The target is a PadR-like family transcriptional regulator from Kineococcus radiotolerans.

Target sequence: MDGVRSGEWQRGVLATCALAVLADGETHGYAIAQRLQAAGIGAVRGGALYPVLNKLEQDGLLTSTWQEGTAGPGRKVFRLTASGRERTQQVRDGWPAFAAAVAGVLGVRLETPVTVDEGER

Starting binder sequence: SFLKGLSKAELRELLKEFVEKKFKAEDADDDDDDEDDDIKEFLKSLEDMSKEKLIFDFEDLMFFFAKSS

Structure prediction before any mutation:
Amino acid sequence: MDGVRSGEWQRGVLATCALAVLADGETHGYAIAQRLQAAGIGAVRGGALYPVLNKLEQDGLLTSTWQEGTAGPGRKVFRLTASGRERTQQVRDGWPAFAAAVAGVLGVRLETPVTVDEGER
Amino acid sequence: SFLKGLSKAELRELLKEFVEKKFKAEDADDDDDDEDDDIKEFLKSLEDMSKEKLIFDFEDLMFFFAKSS
């Protein structure tokens, strides 16, 4: 990641990625950040993530409930609404074409060790 | 908890200060005007929250930053 400003790329996809994490199961903000970092998206700042989660909730794409802590502070658990699941599916359906278009403009190939009909990128 | 003893106005101001301090510290090496606008909108949303939601947000953010540090 040295020499690449992945923070700008991260900002452009953070809402999409947060929805995808929540489509796999409800969880809290720290876990979302951990999953995105583990996936190679980069370190996720609270100042980038929480405004995104708040906006998604305001737009009706996710909701939250409170989970009490047993030995420390509690946390908010976020989950997708029906609209959020629909939006997530729309993004999943369109993303391969969008990613291919960006790669074309950049003059690079997106290559996988497996066939393209398996959908891995 | 300590937060329950605060008035709604005190809690809102304390949370706002916490958010400004923590988010700005993360953003020290990046002048992203769009992120600053997003943070302002987030802070504005606190104005309409109930005391209960303010406490929840505060505890959740404390959890986040304790794990991230």
């Amino acid at each position: 990641m040295d020499g690449v400003r992945s923070g700008e790329w991260q900002r452009g996809v953070l809402a999409t990625c947060a929805l995808a994490v929540l489509a796999d199961g409800e969880t809290h903000g720290y876990a979302i950040a951990q999953r995105l970092q583990a996936a190679g998206i980069g370190a996720v700042r609270g100042g980038a993530l929480y405004p995104v989660l708040n906006k998604l909730e305001q737009d009706g794409l996710l909701t939250s409930t409170w989970q009490e802590g047993t030995a420390g502070p509690g946390r908010k658990v976020f989950r997708l609404t029906a609209s959020g699941r629909e939006r997530t599916q729309q993004v999943r359906d369109g993303w391969p074409a969008f990613a291919a278009a960006v790669a074309g403009v950049l003059g690079v190939r997106l290559e996988t060790p497996v066939t393209v009909d398996e959908g891995e990128r | 908890s300590f937060l329950k003893g605060l008035s709604k106005a005190e809690l809102r101001e304390l949370l706002k200060e916490f958010v400004e301090k923590k988010f700005k510290a993360e953003d020290a090496d990046d002048d992203d005007d769009d992120e600053d606008d997003d943070i302002k909108e987030f802070l504005k949303s606190l104005e309409d929250m109930s005391k209960e939601k303010l406490i929840f947000d505060f505890e959740d953010l404390m959890f986040f930053f304790a794990k991230s540090s």

All structures and binding effects here are computed rather than measured, so they may be mistaken.

## Mutant 1

For binding to the target, is the F23->T/D34->W/E35->R/K67->V mutant an upgrade or a downgrade? A large predicted downgrade, so the starting design remains the baseline.

In that design, the binder's F23 rests against target G46 and G47, D34 touches target R11, E35 forms a salt bridge with target R45, and K67 leans on target Y30. The mutant has no reliable placement on the target. Putting an arginine opposite R45 could turn attraction into repulsion, but any of the substitutions may contribute.

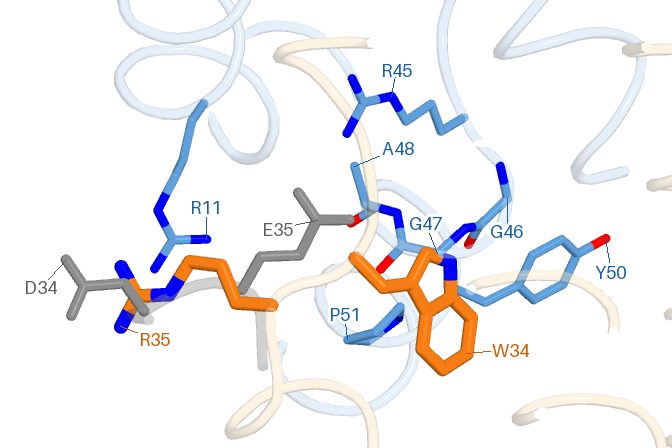
D34->W and E35->R near target R11 and R45, overlaid on the earlier pose, with old side chains gray, new ones orange and target residues blue. The close-ups each come from a single predicted structure, whose polar contacts are dashed; the text follows the consensus of the predictions, so the two can differ.

## Mutant 2

What verdict would you give L61->H for binding the target? Very unfavourable; predicted binding falls sharply, and the baseline stays.

L61, in the binder's third helix, lies against target Y50. With histidine there, no dependable complex emerges. A more polar side chain may weaken this hydrophobic contact in the starting design, although that hardly explains so large an effect.

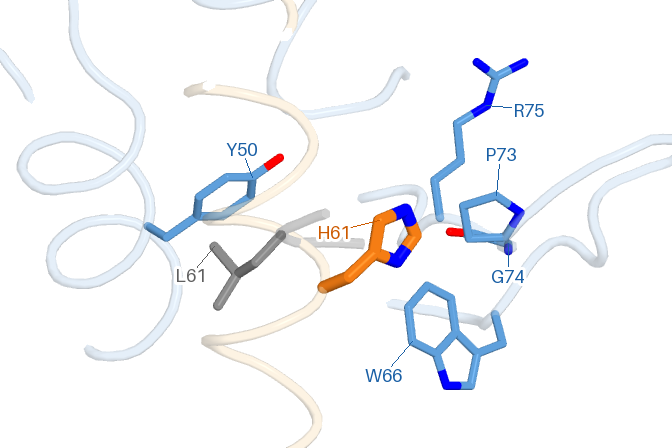
L61->H with target Y50, W66 and R75.

## Mutant 3

Would F23->T/E26->W/D38->M/F64->A be considered an affinity-maturing change? No, it severely erodes predicted affinity and is discarded.

In the baseline, the binder's F64 nestles among target G29, Y30, A33, G46 and Y50, a space alanine cannot fill. The mutant also removes the F23 ring, replaces E26, which hydrogen-bonds to the backbone of target G46 and G47, and removes the charge that pairs D38 with target R11. Its position on the target is unresolved, and the blame cannot be divided.

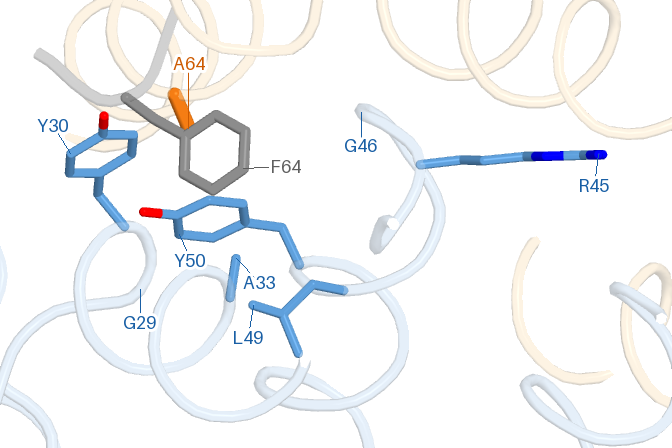
F64->A with target G29, Y30, A33, G46 and Y50.

## Mutant 4

Is the interaction with the target likely to be reinforced by F42->Y/K53->Q/F56->I/F63->Y? Yes, it is predicted to be reinforced, and this mutant becomes the baseline.

The binder's Y63 keeps the phenylalanine's contacts with target H28, P73 and R75, reaches Y30, and adds a hydrogen bond to R75. I56 retains target W66 and picks up K76. Y42, in the second helix, stays against target P51 and N54 but leaves Y50, while position 53 has no lasting contact either way. The added polar and nonpolar contacts plausibly help, though no substitution can claim the gain alone.

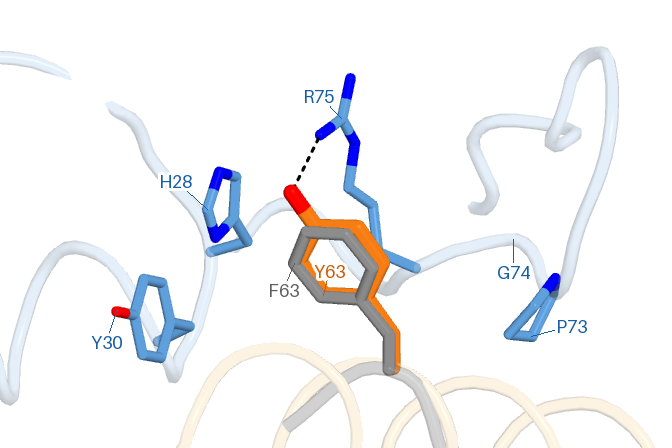
F63->Y with target H28, Y30, P73 and R75.

## Mutant 5

Give me a call on D32->T/E35->I/I39->T/S45->K: keep, cut, or indifferent? Cut; modelled binding worsens greatly.

The binder loses the salt bridges from D32 to target R11 and from E35 to target R45, along with the hydrogen bond from S45 to target N54. None of their replacements finds a stable partner. I39 lay against target G47, whereas T39 only grazes P51. Stripping polar pairings without compensation is a likely cause.

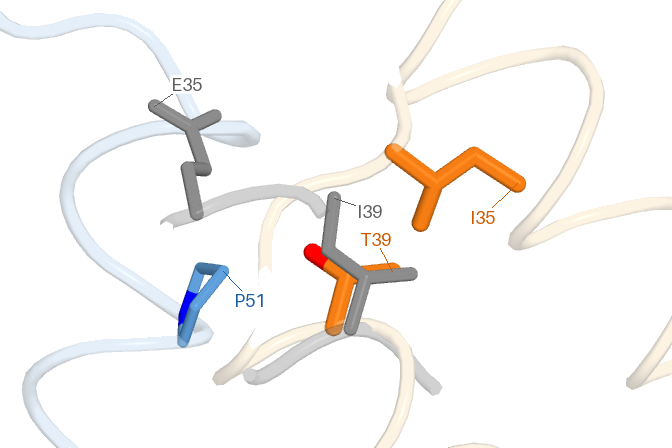
E35->I and I39->T near target P51, with the old binder overlaid on the new pose.

## Mutant 6

Does E35->L/D38->K/D60->R/K67->L turn this binder into a better or a worse binder? A much worse binder by prediction, so the baseline stands.

The binder's D60 hydrogen-bonds to target Y50 and the backbone of K76, right beside R75. Arginine would bring bulk and positive charge to an already basic patch. The mutant also gives up E35's salt bridge and alters D38, beside target P51, and K67, beside target Y30. No convincing bound arrangement results, so D60->R is only a suspect.

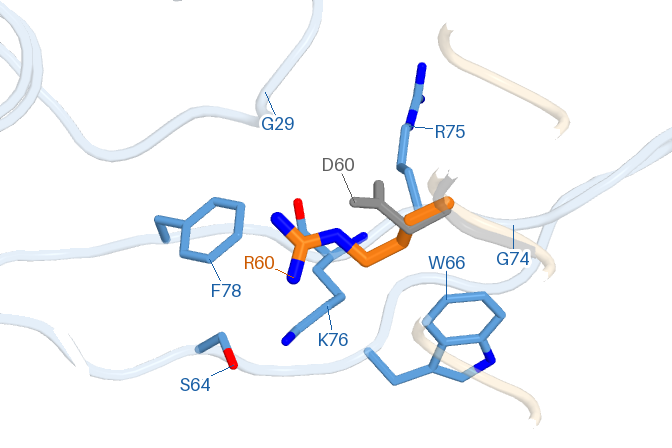
D60->R near target G74, R75 and K76, overlaid on the earlier pose.

## Mutant 7

For binding, is F23->W an upgrade or a downgrade? A predicted downgrade, and it is not kept.

This residue in the binder's first helix covers target G46 and G47, whose lack of side chains lets a ring approach closely. Tryptophan extends the contact to Y50 and P51. However, the binder's E26 loses its hydrogen bond to G46, D38 leaves P51, and I39 leaves G47. The larger ring seems to gain surface at its neighbours' expense.

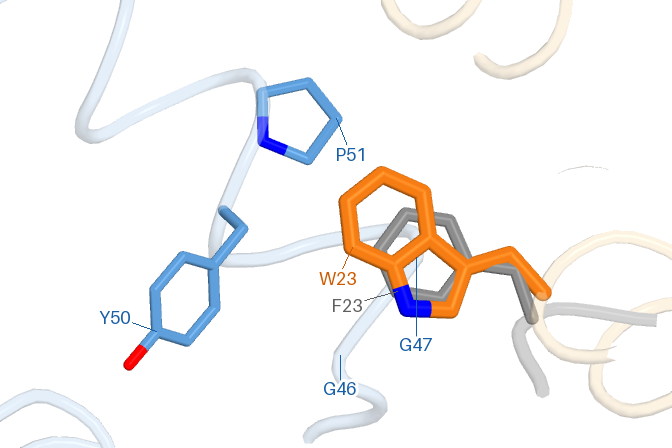
F23->W with target G46, G47, Y50 and P51.

## Mutant 8

What verdict would you give E52->L/L61->H? Favourable; predicted binding goes up, and both substitutions enter the baseline.

The binder's H61 touches target Y50 as leucine did, and position 52 has no persistent contact before or after. Elsewhere, binder F23 reaches target Y50 and F64 reaches target R45, while E26 lets go of R45, G46 and G47.

L61->H alone was very damaging in the starting design. Its effect therefore appears to depend on context, either E52->L or the substitutions inherited from mutant 4. The contacts do not reveal which.

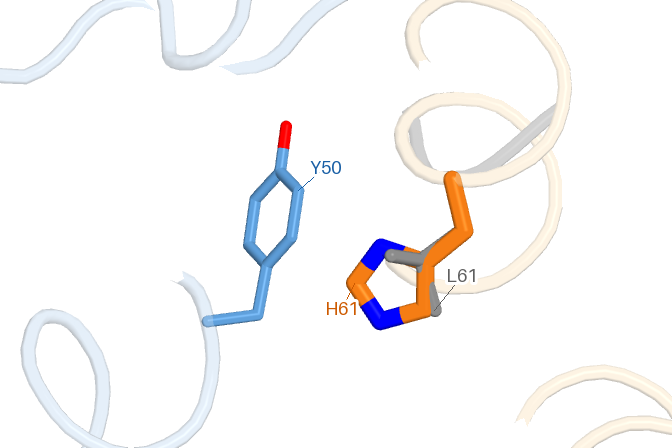
L61->H beside target Y50.

## Mutant 9

Would D30->E/D34->E/I56->Y/H61->L count as affinity-maturing? No, predicted affinity stays flat, and the baseline is unchanged.

The binder's E34 preserves the salt bridge to target R11, but E30 drops the one D30 made with R45. Y56 keeps target W66 without K76, and L61 still meets Y50. Binder E26 regains R45 and G46, while F23 and F64 give up their newest contacts. These exchanges may cancel, and histidine at 61 is evidently dispensable in this combination.

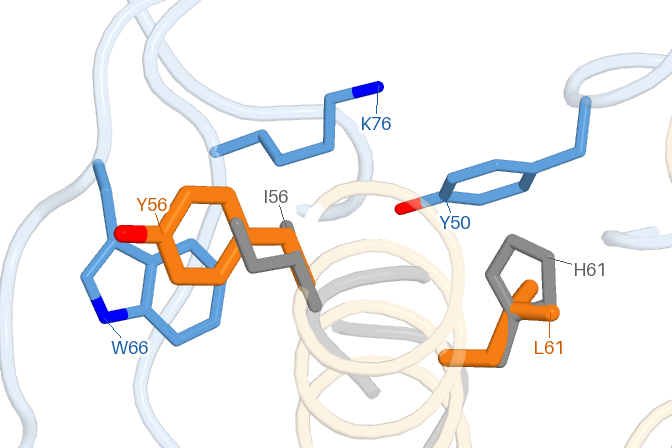
I56->Y and H61->L with target Y50, W66 and K76.

## Mutant 10

Is the interaction likely to be reinforced by D34->Q/Y42->L? No, it is predicted to be undermined, so neither is retained.

The binder's Q34 still touches target R11 but has no charge for a salt bridge. L42 keeps target P51 and loses N54, and the nearby hydrogen bond from binder S45 to N54 also disappears. Leucine may be too short to support this patch, although the lost charge could matter too.

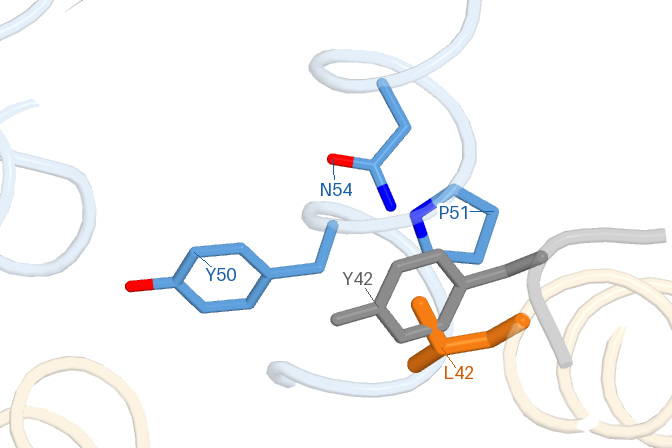
Y42->L with target Y50, P51 and N54.

## Mutant 11

Give me a call on Q53->M/F64->W: keep, cut, or indifferent? Cut; computed binding is far worse.

The binder's Q53 only brushes target K76, whereas F64 is surrounded by target G29, Y30, A33, R45, G46 and Y50. The mutant cannot be placed with any certainty. Tryptophan may be too bulky for a site that fits phenylalanine, though methionine's part is not separated out.

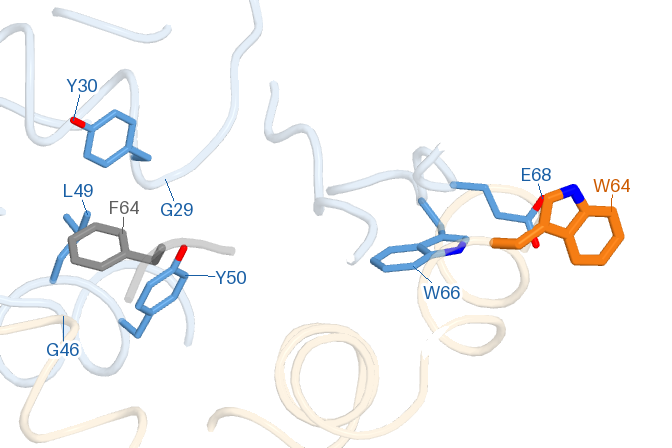
F64->W near target G29, Y30, G46 and Y50, overlaid on the earlier pose.

## Mutant 12

Does D57->L make a better or a worse binder? A better binder by prediction, and the new baseline.

D57, in the binder's third helix, formed a salt bridge with target K76. Leucine instead settles against both K76 and W66. Binder M49 also reaches W66, L52 reaches target E68, and Y42 returns to target Y50, while D34 loses its pairing with R11.

This substitution earns the credit alone. A tryptophan ring and a lysine's hydrocarbon stem offer a nonpolar surface, and covering it is probably worth more than the charge pair.

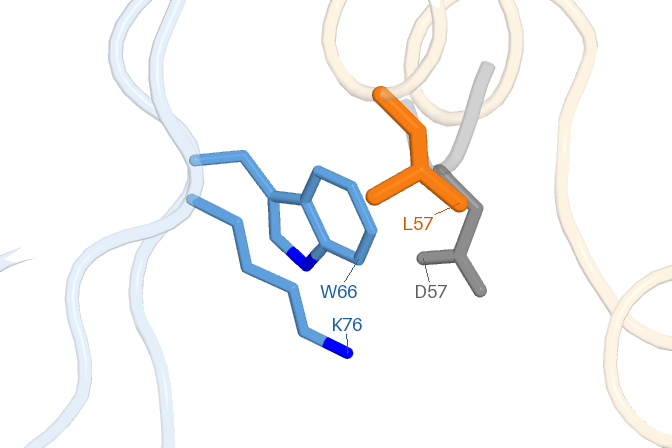
D57->L with target W66 and K76.

## Mutant 13

Is D30->E/D34->E an upgrade or a downgrade? Neither; a predicted sideways move that leaves the baseline in place.

By now, the binder's loop residue D30 has no regular partner, and D34 only skims target R11. Neither glutamate makes a lasting contact. Lengthening these peripheral side chains while keeping their charge seems to matter little.

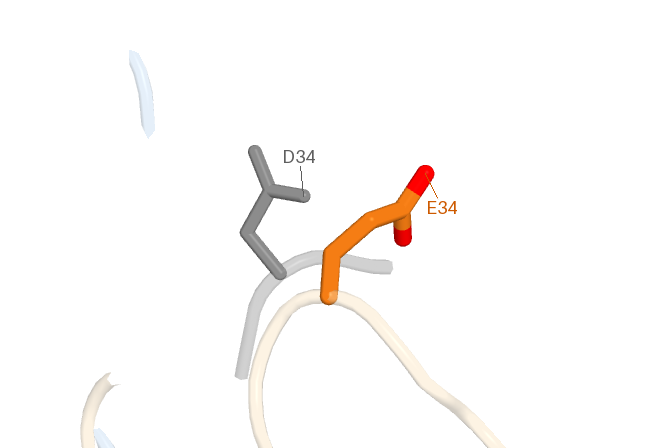
D34->E, with no target residue close enough to be drawn.

## Mutant 14

What verdict would you give D34->S/F64->L? Strongly unfavourable; predicted binding drops steeply, and the mutant is set aside.

Serine at binder position 34 loses only a marginal contact with target R11. L64 retains target Y30, G46 and Y50 but no longer reaches G29, A33 or R45. An underfilled site at 64 is the likelier explanation, consistent with the poor results of the mutants carrying alanine or tryptophan there.

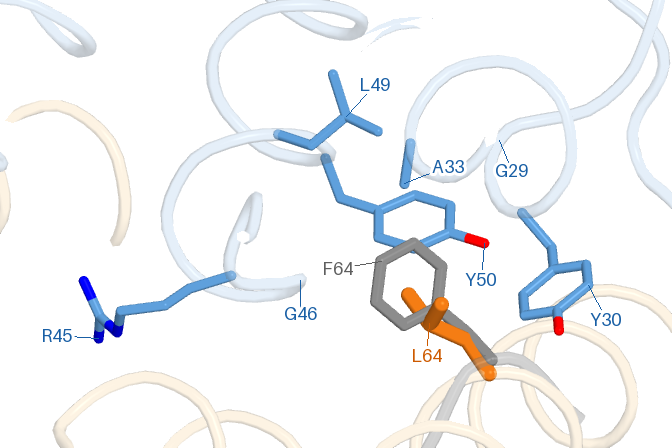
F64->L with target G29, Y30, A33, R45, G46 and Y50.

## Mutant 15

Would D30->E/I39->V be considered affinity-maturing? No, modelled affinity is about level, so the baseline holds.

Binder position 30 stays clear of the target, and V39 grazes target G47 and P51 just as isoleucine did. Binder F23 trades target G46 for contacts with R45 and P51, while F65 picks up G46. Trimming a lightly engaged side chain apparently permits small rearrangements at little cost.

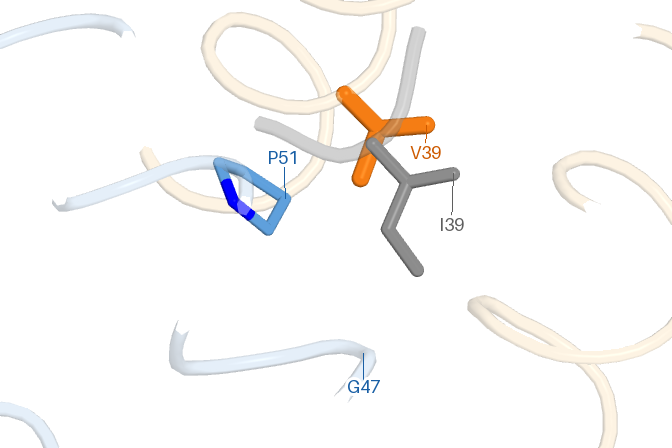
I39->V with target G47 and P51.

## Mutant 16

Is the interaction likely to be reinforced by I39->V/E41->A/I56->L/H61->T? No, it is predicted to be badly undermined, and none of these is kept.

The binder's I56 spans target W66, Q67, E68, G74 and R75, but L56 misses the last two. T61 loses target Y50. Nearby, binder L57 leaves target K76, and D60 loses its hydrogen bond to that residue's backbone.

Valine at 39 was tolerated before, and position 41 remains marginal near target N54 and Q58. This points to a loosened third helix, without distinguishing position 56 from 61.

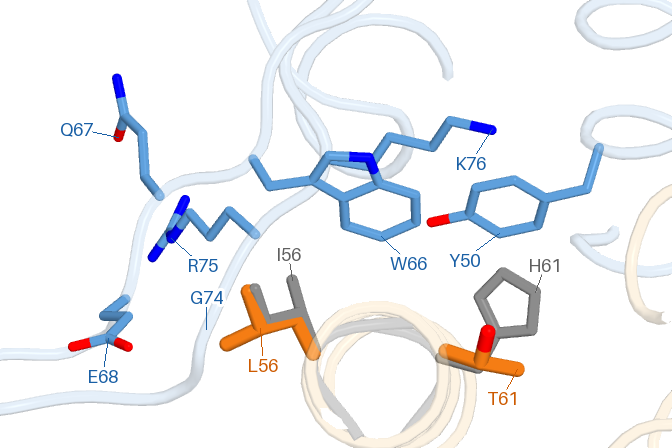
I56->L and H61->T with target Y50, W66, G74, R75 and K76.

## Mutant 17

Give me a call on K4->Y/K24->L/D33->E/M49->L: keep, cut, or indifferent? Indifferent; predicted binding is flat, and the baseline continues.

All of these sit in binder loops. Y4 turns a faint contact with target E68 into a hydrogen bond, position 24 shifts from brushing target R45 to brushing G47, and position 33 stays unengaged. L49 covers target W66 as methionine did. The new hydrogen bond may add little because water competes for exposed polar groups.

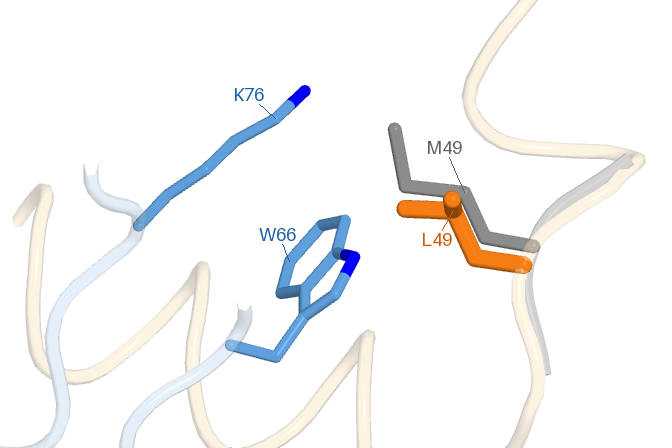
M49->L with target W66 and K76.

## Mutant 18

Does Q53->V/S68->L make a better or a worse binder? A worse binder in the prediction, so it is dropped.

The binder's V53 touches target W66, as glutamine does in the baseline. Near the end of the third helix, S68 only skims target Y30, while L68 presses against Y30 and A33. The contacts do not explain the decline. Valine's weak preference for helices is one possible cost.

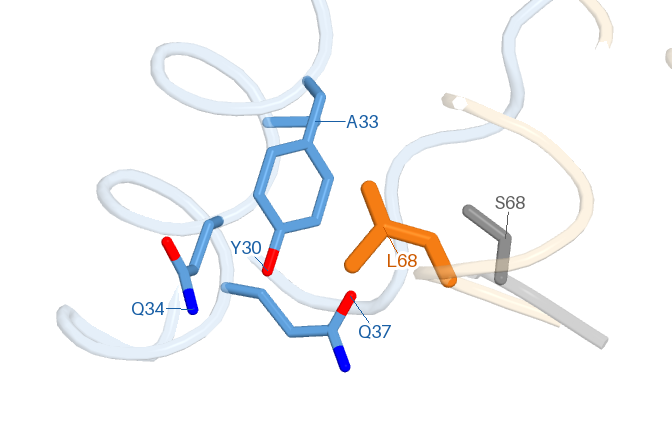
S68->L with target Y30, A33, Q34 and Q37.

## Mutant 19

For binding to the target, is Y42->F an upgrade or a downgrade? A large predicted downgrade, and tyrosine stays.

Both rings at binder position 42 contact target Y50, P51 and N54. Yet with phenylalanine, binder L57 leaves target K76, and D60 loses its hydrogen bond to the K76 backbone. Only a hydroxyl has been removed, so it appears important in this baseline. It has no identified hydrogen bond to the target and may act indirectly on how the binder sits.

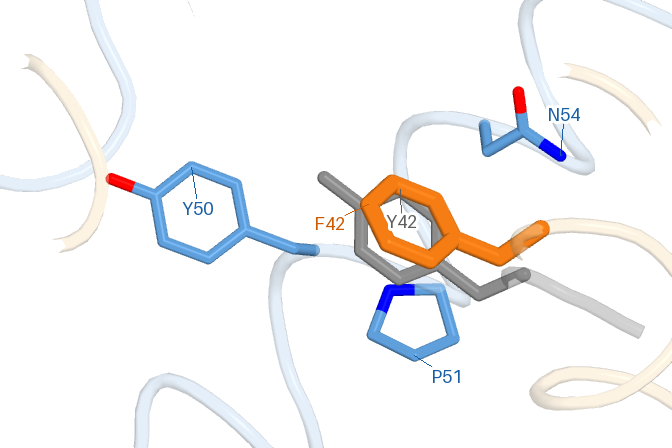
Y42->F with target Y50, P51 and N54.

## The resulting design

The best design is mutant 12, which carries F42->Y/E52->L/K53->Q/F56->I/D57->L/L61->H/F63->Y. It is predicted to bind far better than the starting design, and its interface is modelled with confidence.

Final binder sequence: SFLKGLSKAELRELLKEFVEKKFKAEDADDDDDDEDDDIKEYLKSLEDMSKLQLIILFEDHMYFFAKSS

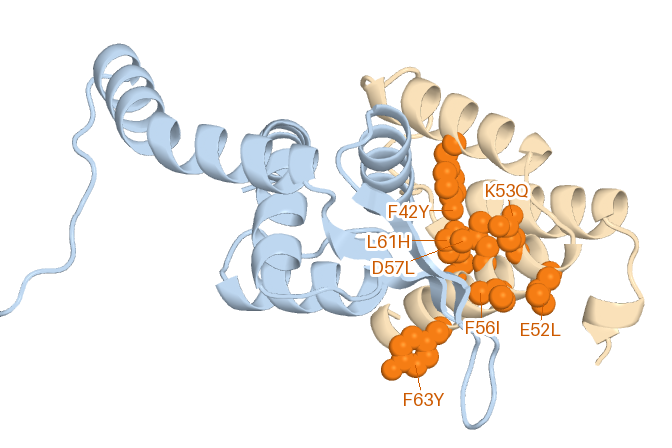
The whole final complex, with the target pale blue, the binder pale orange and side chains that differ from the start as orange spheres.

The predictions favor a binder whose third helix carries most of the interface. They prefer phenylalanine at 64, between target Y30, A33, G46 and Y50, with Y63 alongside against target Y30 and P73. Hydrophobic I56 and L57 suit the surface around target W66 and K76. D60 supplies hydrogen bonds to target Y50 and the K76 backbone, and either histidine or leucine at 61 can meet Y50, depending on context.

On the other helices, the predictions favor F23 over target G46 and G47, and tyrosine specifically at 42, against target Y50, P51 and N54, with S45 hydrogen-bonding to N54. Conservative substitutions at binder positions 30, 33, 34, 39 and 49 appear tolerated.

They argue against enlarging F23 or removing the Y42 hydroxyl. With less certainty, since the substitutions came in groups, they also discourage resizing F64, shortening the side chain at 61, and placing positive charges opposite the target's basic residues.